The site on this N-acetyltransferase from Microbacteriaceae posed a mixed chemical problem. A binder had to cover exposed valine, leucine and proline side chains, satisfy open backbone groups on a strand and a loop, and accommodate charges of both signs around them.

Target sequence: MTTDSATTGPTPDSAQTTAATTSAALPVFRHEPALSRYTLRIGEETVGLADYETEGSRVLFTHVEIDPAHRGEGLAGTLVEQALDDVRTRTELTVVPVCPYVVTWIDNHAEYQDLLTRGR

Starting minibinder, 66 residues: PSKRLREYEEYIPKAKKQTRVATALMKKQGKSDAEIEAYKEQFAGMNPAEHLKMIEEFFKEYEKNN

Computed backbone of the complex, before any changes:
């Protein structure tokens, strides 16, 4: 029994690379005001969302959800950062972080803490 | 109106404390940044009542082991 197993063409990684690492699909941030949420999408798949409620001059971030298959990749932080940037630039609302993820994220990012007190 | 804020008033401090304690413990255990981030993301969408039950169980186990 002989096999010339070693010498065939490209490595198996070539096929896997073409299927698994199509890294062109960066997360695309969207504000969906009719649904009162922000999303991150990779292709047509929504991989993260941040729900909010507006009360008077305040925006409350109540819920953040990341697709389990994409957890640990930093998507929640990216989503929160971009959502807070949108609130800062497009509105004069004060941010109320109800979701614990958003609470701790802002605690660790000093440059976003003025959103909790602006307008005072 | 402020009913949503009042409903969360007692929840937010407890959840914040649990996150701080849990992530500090994970760092001491050598967990990676990715693992710690996945942990925080896992609970970011949890119903507050359900999350409070998990928080109580967390501290029950934490006190037993520490």
């Amino acid at each position: 029994m002989t096999t010339d197993s070693a010498t065939t063409g490209p490595t198996p990684d070539s096929a896997q690379t073409t299927a698994a690492t199509t890294s062109a699909a960066l997360p695309v941030f969207r504000h969906e005001p009719a649904l009162s949420r922000y999303t991150l999408r990779i292709g047509e798949e929504t991989v993260g969302l941040a729900d909010y409620e507006t009360e008077g001059s305040r925006v409350l971030f109540t819920h953040v959800e990341i697709d389990p298959a994409h957890r640990g990749e930093g998507l929640a932080g990216t989503l929160v950062e971009q959502a807070l940037d949108d609130v800062r630039t497009r509105t004069e609302l004060t941010v109320v972080p109800v979701c614990p993820y958003v609470v701790t994220w802002i605690d660790n990012h000093a440059e976003y803490q003025d959103l909790l007190t602006r307008g005072r | 109106p402020s009913k949503r804020l009042r409903e969360y008033e007692e929840y937010i401090p407890k959840a914040k404390k649990q996150t701080r304690v849990a992530t500090a413990l994970m760092k001491k255990q050598g967990k990676s940044d990715a693992e710690i981030e996945a942990y925080k993301e896992q609970f970011a969408g949890m119903n507050p009542a359900e999350h409070l039950k998990m928080i109580e169980e967390f501290f029950k186990e934490y006190e037993k082991n520490n």

All structures and binding effects here were computed, not measured. Each trial altered the incumbent, the best binder so far, and was compared with it.

## Trial 1

Binder leucine 5 went to glutamate and glutamate 41 to aspartate. Leu5 had rested on target Leu60, while Glu41 had lain against target Ile66, Arg71, Ala76 and Tyr101 and hydrogen-bonded to the backbone of Gly72 and Ala76. The pair was predicted to weaken binding greatly and was discarded. No reliable bound arrangement emerged, so neither the added charge nor the shorter reach could be singled out.

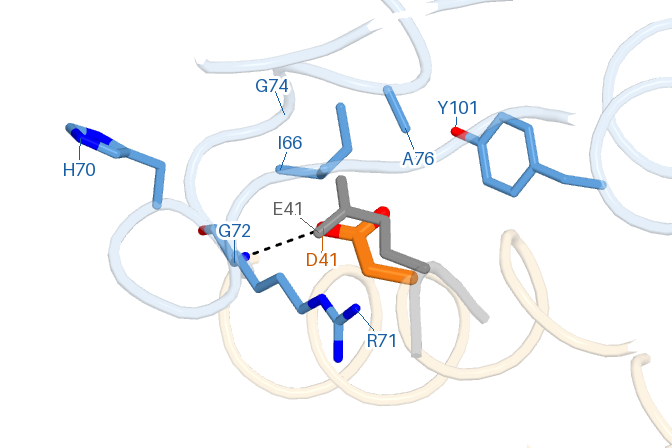
Binder glutamate 41 to aspartate, with the old side chain gray, the new one orange, and target residues including Arg71, Gly72 and Ala76 blue. Dashes in these pictures mark polar contacts in a single prediction; some don't hold up in repeat predictions, and the text doesn't count them.

## Trial 2

The substitution was glycine 45 to histidine, in a binder loop whose backbone hydrogen-bonded to target His63 and Val64. Predicted binding was essentially unchanged, and the incumbent stayed. His45 kept the Val64 bond and met target Glu65, perhaps offsetting the loss of the His63 bond and of binder Arg4's salt bridge to target Glu53.

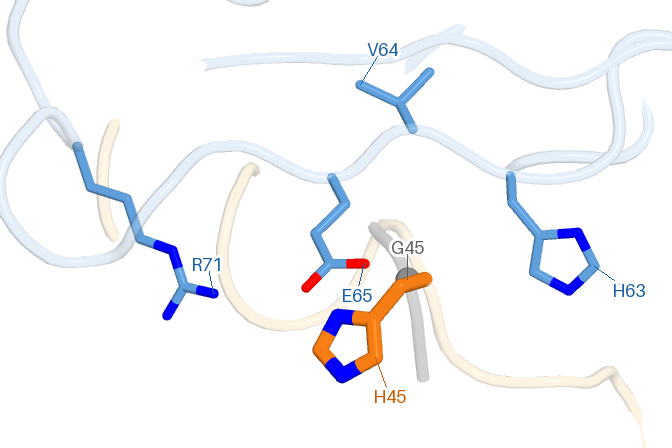
Binder glycine 45 to histidine beside target His63, Val64 and Glu65.

## Trial 3

Binder lysine 16 went to arginine and histidine 51 to phenylalanine. Lys16, on the first helix, had touched target Val103 and formed a salt bridge with Asp107; His51, on the third, had covered target Pro100. Together they were predicted to strengthen binding, and both were carried forward. The new residues kept the same partners, though the salt bridge and some first-helix packing lapsed. Phenylalanine may have suited the nonpolar proline ring better, but neither substitution was tested alone.

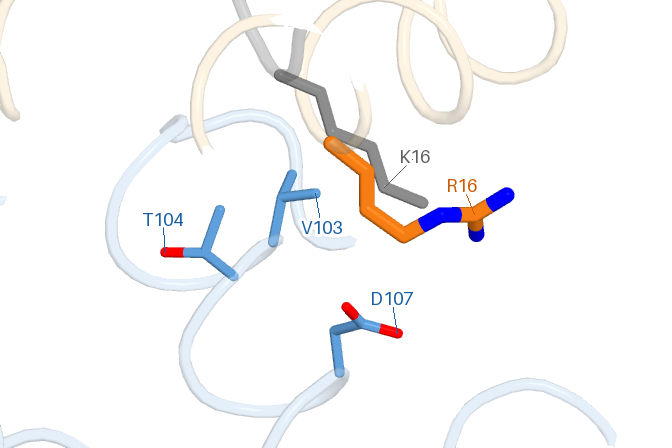
Binder lysine 16 to arginine near target Val103, Thr104 and Asp107.

## Trial 4

This trial changed binder leucine 5 to lysine and glutamate 37 to tryptophan. Leu5 now lay against target Arg58 and Val96; Glu37, on the second helix, touched target Gly72 and hydrogen-bonded to Tyr101. Binding was predicted to weaken sharply, and the incumbent remained. The complex could not be modelled with confidence. Repulsion from Arg58 and crowding by tryptophan were both plausible causes.

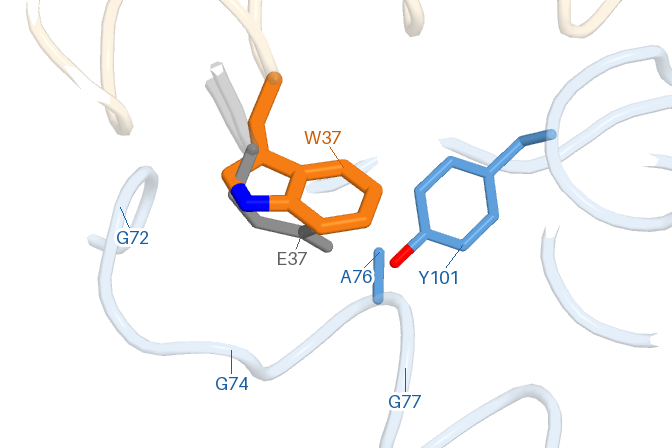
Binder glutamate 37 to tryptophan near target Gly72 and Tyr101.

## Trial 5

Binder isoleucine 12 went to lysine and glycine 45 to isoleucine. Ile12 had covered target Pro97 and Val103, and Gly45 had bonded to target His63 and Val64. The substitutions were predicted to weaken binding severely and were dropped. No dependable pose resulted. A charge on a nonpolar patch, or a branched residue straining the loop, could have been responsible.

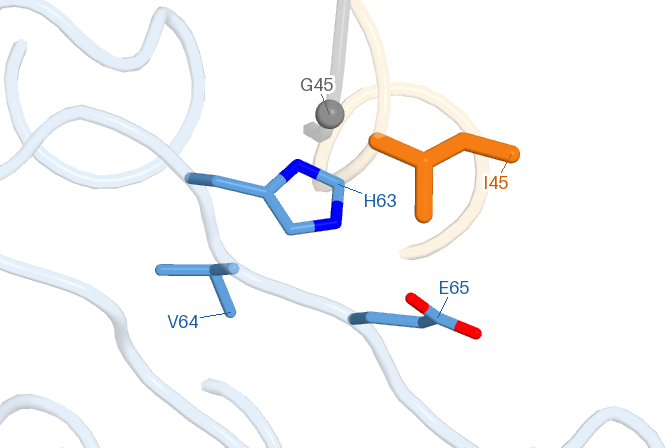
Binder glycine 45 to isoleucine beside target His63, Val64 and Glu65.

## Trial 6

Threonine 23 to lysine altered a position on the binder's first helix with no persistent target contact. It was predicted to weaken binding and was not kept. Lys23 also found no partner, while binder Arg16 gained a salt bridge to target Asp107. The contacts did not explain the loss.

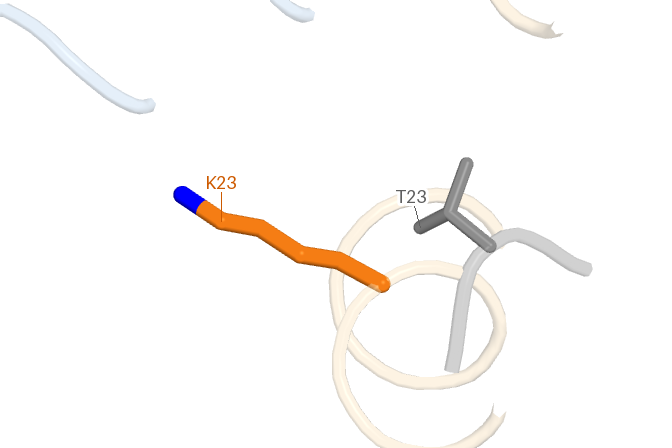
Binder threonine 23 to lysine, with no target residue close enough to draw.

## Trial 7

Binder leucine 5 to glutamate and glutamate 41 to aspartate recurred on the newer incumbent. Leu5 had touched target Arg58 and Val96; Glu41 had reached target Ile66, Arg71, Ala76, Tyr101 and the Gly72 backbone. Binding was predicted to weaken, so neither was retained. Glu5 paired with Arg58 but sat near the like charge of target Glu55. Asp41 kept only Arg71, suggesting that a side chain one carbon shorter could not reach the backbone.

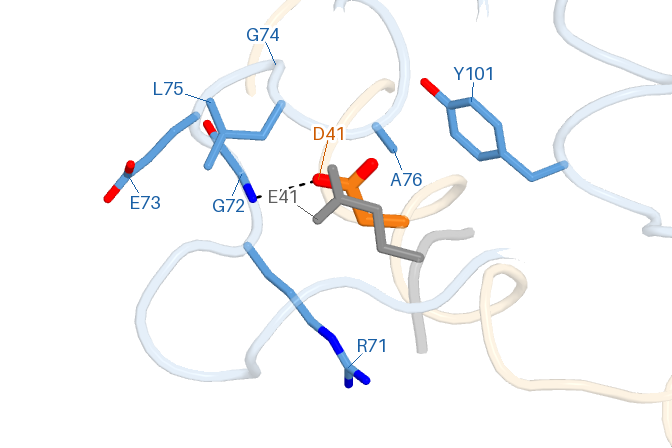
Binder glutamate 41 to aspartate near target Arg71, Gly72, Ala76 and Tyr101.

## Trial 8

On the binder's first helix, leucine 5 went to lysine and tyrosine 8 to tryptophan. Leu5 had contacted target Arg58 and Val96, and Tyr8 target Leu60 and Val98. The combination was predicted to weaken binding and was set aside. Trp8 kept both partners, whereas Lys5 lost its packing and brought a positive charge beside Arg58, making it the likelier cause.

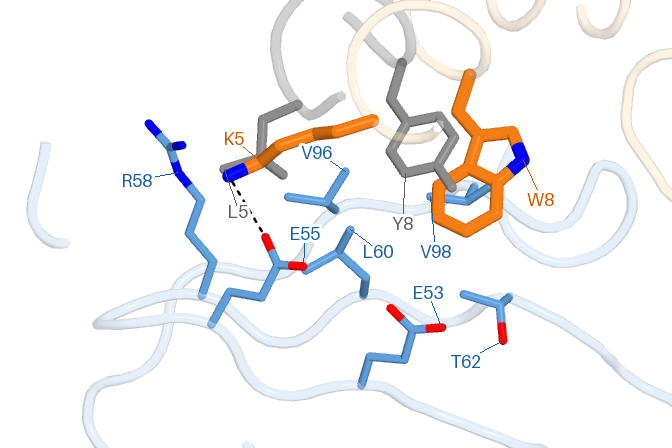
Binder tyrosine 8 to tryptophan and leucine 5 to lysine near target Arg58, Leu60, Val96 and Val98.

## Trial 9

Binder arginine 4 went to lysine and glutamate 35 to aspartate. Arg4 had formed salt bridges with target Glu53 and Glu55; Glu35 had no lasting partner. Predicted binding held about level, leaving the incumbent in place. Lys4 kept only the Glu53 bridge, and binder Arg16 gained one to target Asp107. Preserving both charges probably limited the effect.

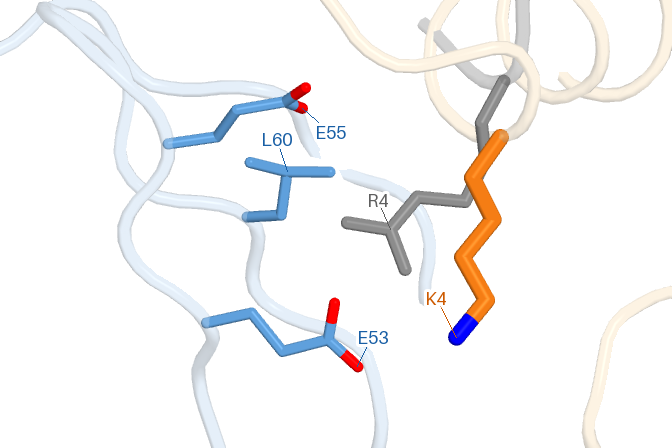
Binder arginine 4 to lysine near target Glu53, Glu55 and Leu60.

## Trial 10

Binder tyrosine 8 to tryptophan came with alanine 38 to tyrosine. Tyr8 had covered target Leu60 and Val98, and Ala38 had touched target Arg71. No appreciable change in binding was predicted, and neither was adopted. Both larger rings kept those contacts, with Trp8 adding target Thr62. There appeared to be room for the bulk but little net benefit.

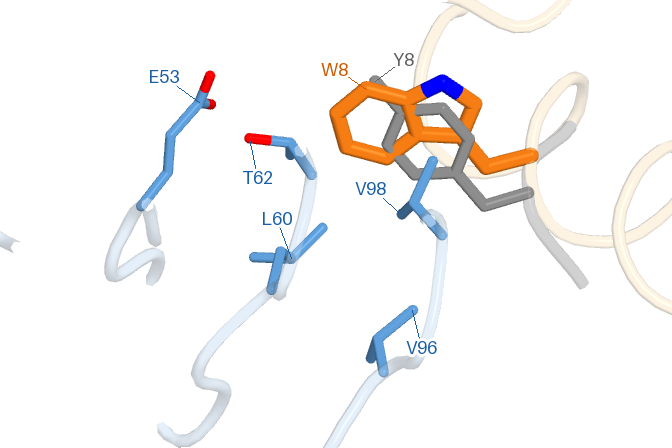
Binder tyrosine 8 to tryptophan near target Leu60, Thr62 and Val98.

## Trial 11

Binder arginine 16 went to methionine and phenylalanine 51 back to histidine. Arg16 had lain along target Val103 and Asp107, and Phe51 on target Pro100. This was predicted to weaken binding, and the incumbent stood. Those partners persisted, though the second helix lost contacts with target Ile66 and Arg71. The result fitted trial 3 but again left the two positions unseparated.

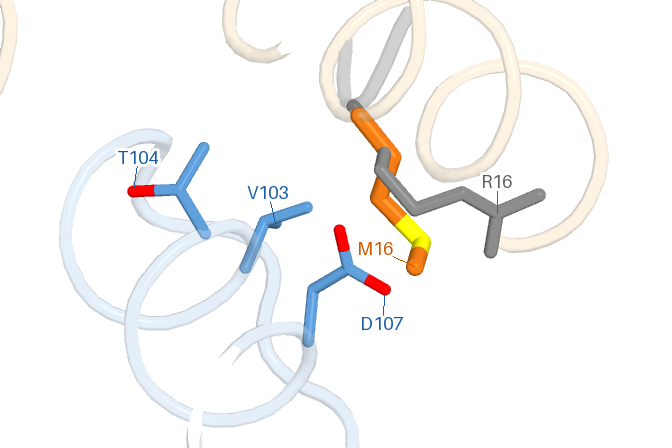
Binder arginine 16 to methionine near target Val103, Thr104 and Asp107.

## Trial 12

The binder substitutions were isoleucine 12 to methionine and alanine 38 to threonine. Ile12 had sat on target Pro97 and Val103, and Ala38 against target Arg71. A large weakening of binding was predicted, and both were discarded. Met12 held only Val103, while Thr38 merely grazed target Gly72. Other contacts shifted along both helices, suggesting that the binder sat less snugly.

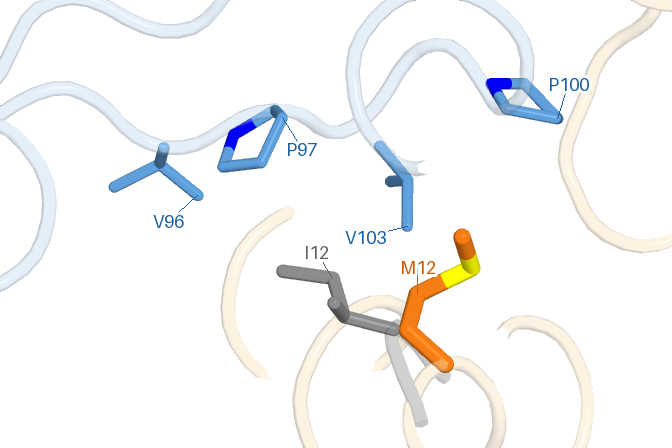
Binder isoleucine 12 to methionine near target Pro97 and Val103.

## Trial 13

Binder glycine 45 to leucine revisited the loop residue bonded to target His63 and Val64. Alone, it was predicted to weaken binding greatly, and glycine stayed. No trustworthy pose was found. Since histidine had been tolerated, size alone seemed an unlikely cause; branched, nonpolar side chains may have suited this polar strand edge poorly.

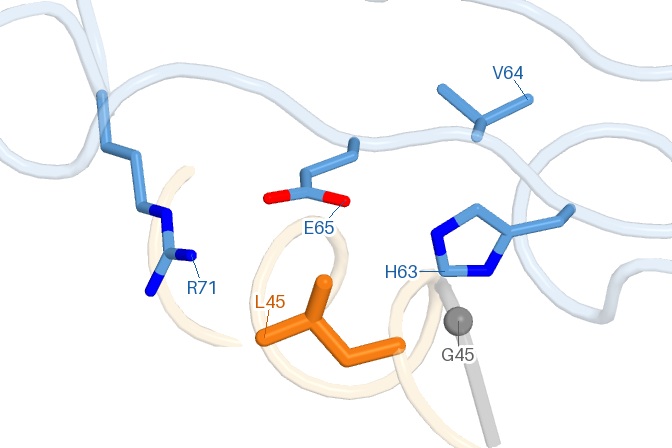
Binder glycine 45 to leucine beside target His63, Val64 and Glu65.

## Trial 14

Binder leucine 5 went to asparagine and tyrosine 11 to valine. Leu5 had leaned on target Arg58 and Val96, while Tyr11 only brushed target Val98 and Pro100. The pair was predicted to weaken binding and was dropped. Val11 remained marginal, and Asn5 traded packing for a hydrogen bond to Arg58, probably a poor exchange at an exposed site.

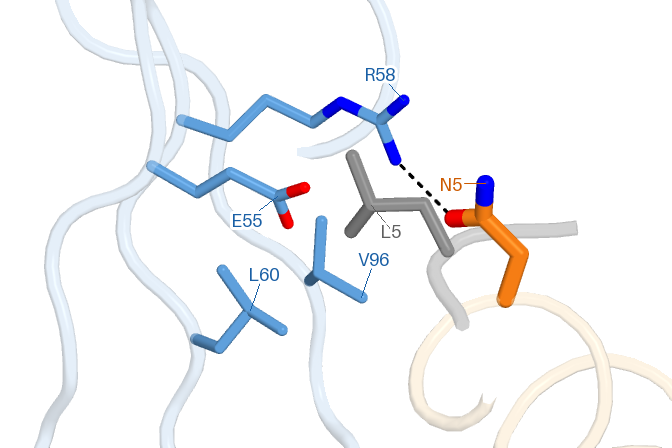
Binder leucine 5 to asparagine near target Arg58, Leu60 and Val96.

## Trial 15

Binder isoleucine 12 to asparagine accompanied threonine 19 to serine. Ile12 had touched target Pro97 and Val103, and Thr19 target Thr104. Binding was predicted to weaken, so the incumbent remained. Ser19 kept its partner, but Asn12 lost Pro97, consistent with a polar amide covering that nonpolar patch poorly.

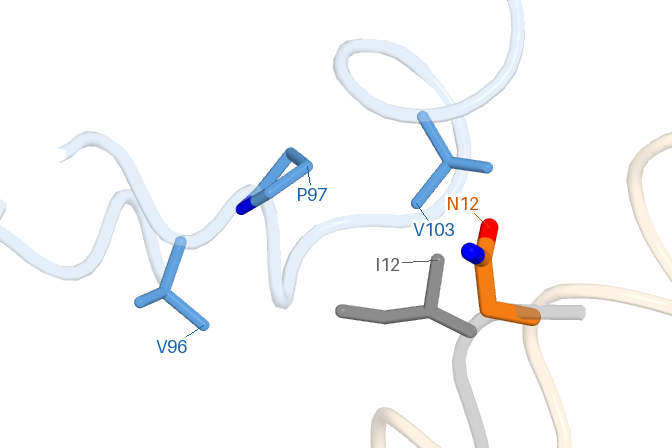
Binder isoleucine 12 to asparagine near target Val96, Pro97 and Val103.

## Trial 16

Binder arginine 16 went to phenylalanine and glutamate 41 to lysine. Arg16 had contacted target Val103 and Asp107; Glu41 had nestled among target Ile66, Arg71, Ala76 and Tyr101, bonded to the Gly72 backbone. These were predicted to weaken binding and were not kept. Phe16 added target Leu116, but Lys41 made only glancing contacts. A site offering backbone amides and an arginine probably preferred an acid.

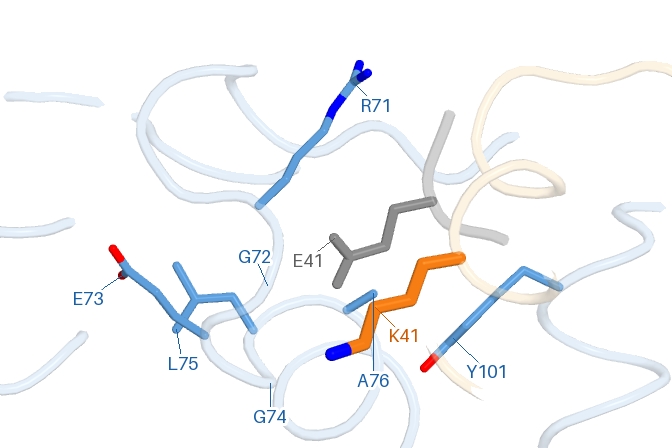
Binder glutamate 41 to lysine near target Arg71, Gly72, Gly74 and Tyr101.

## Trial 17

Alanine 38 to lysine changed a residue on the binder's second helix that had touched target Arg71. It was predicted to strengthen binding greatly, giving a new incumbent. Lys38 itself had no stable target contact. Binder Tyr8 gained target Val96, binder Tyr11 bonded to the target Val98 backbone, and binder Arg16 bridged to target Asp107, while binder Glu37 lost its contacts. The benefit may have been indirect, but the contacts did not establish its cause.

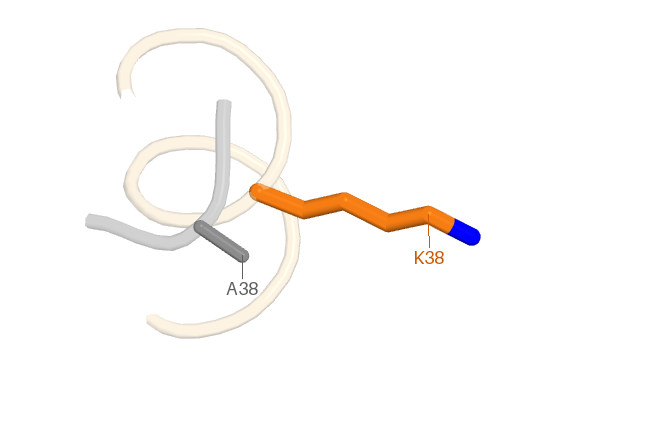
Binder alanine 38 to lysine, with the old binder laid onto the new pose and no target residue close enough to draw.

## Trial 18

Binder glutamate 10 went to arginine and phenylalanine 43 to tyrosine. Glu10 had no regular partner, and Phe43 had touched target Pro100, Tyr101 and Thr104. Binding was predicted to strengthen, and both were carried forward. Arg10 made no steady contact, Tyr43 kept only Pro100, and first-helix packing rearranged. These changes neither explained the gain nor assigned it to one substitution.

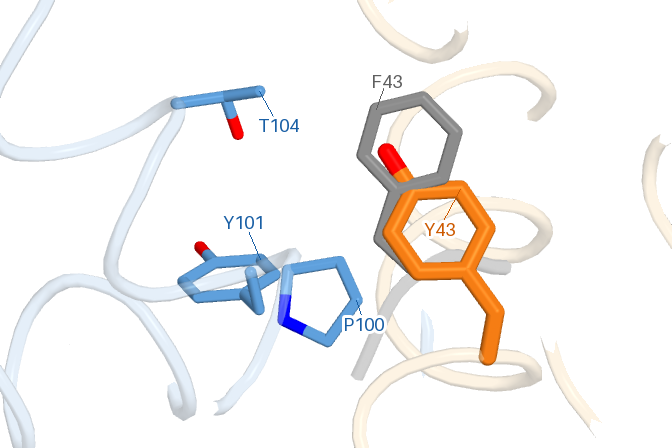
Binder phenylalanine 43 to tyrosine near target Pro100, Tyr101 and Thr104.

## The final design

The best design came from trial 18 and was predicted to bind far more strongly than the start. It carried glutamate 10 to arginine, lysine 16 to arginine, alanine 38 to lysine, phenylalanine 43 to tyrosine and histidine 51 to phenylalanine.

Final sequence: PSKRLREYERYIPKARKQTRVATALMKKQGKSDAEIEKYKEQYAGMNPAEFLKMIEEFFKEYEKNN

In its confidently modelled interface, binder Lys38 did lie against target Arg71 and Gly72, and binder Glu37 again hydrogen-bonded to target Tyr101.

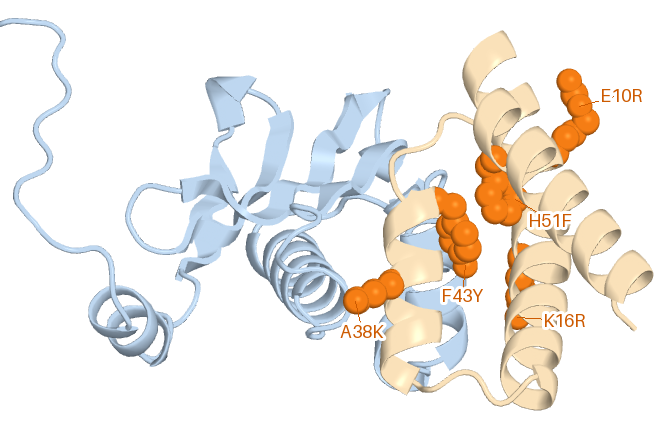
The final complex, with the target pale blue, the binder pale orange and side chains differing from the start as orange spheres.

## What this target wanted

The predictions favored a nonpolar face on the binder's first helix, with leucine at 5, an aromatic ring at 8 and isoleucine at 12 covering target Leu60 and Val96 through Val98. Positive residues flanked it, binder position 4 pairing with target Glu53, and binder Arg16 and Arg20 with target Asp107.

Further along the binder, they favored a full-length glutamate at 41 reaching the target Gly72 backbone, and backbone bonds from Ala44 and Gly45 to target Val64. Binder Lys38 gave the only gain traced to a single substitution. Binder Tyr43 and Phe51 covered target Pro100, though each arrived as half of a pair.

The choices to avoid were charged or polar residues at binder positions 5 and 12, methionine at 12, aspartate or lysine at 41, leucine or isoleucine at 45, and lysine at 23. Only Leu45 and Lys23 among these were tested alone, so the other cautions remained inferences from paired substitutions.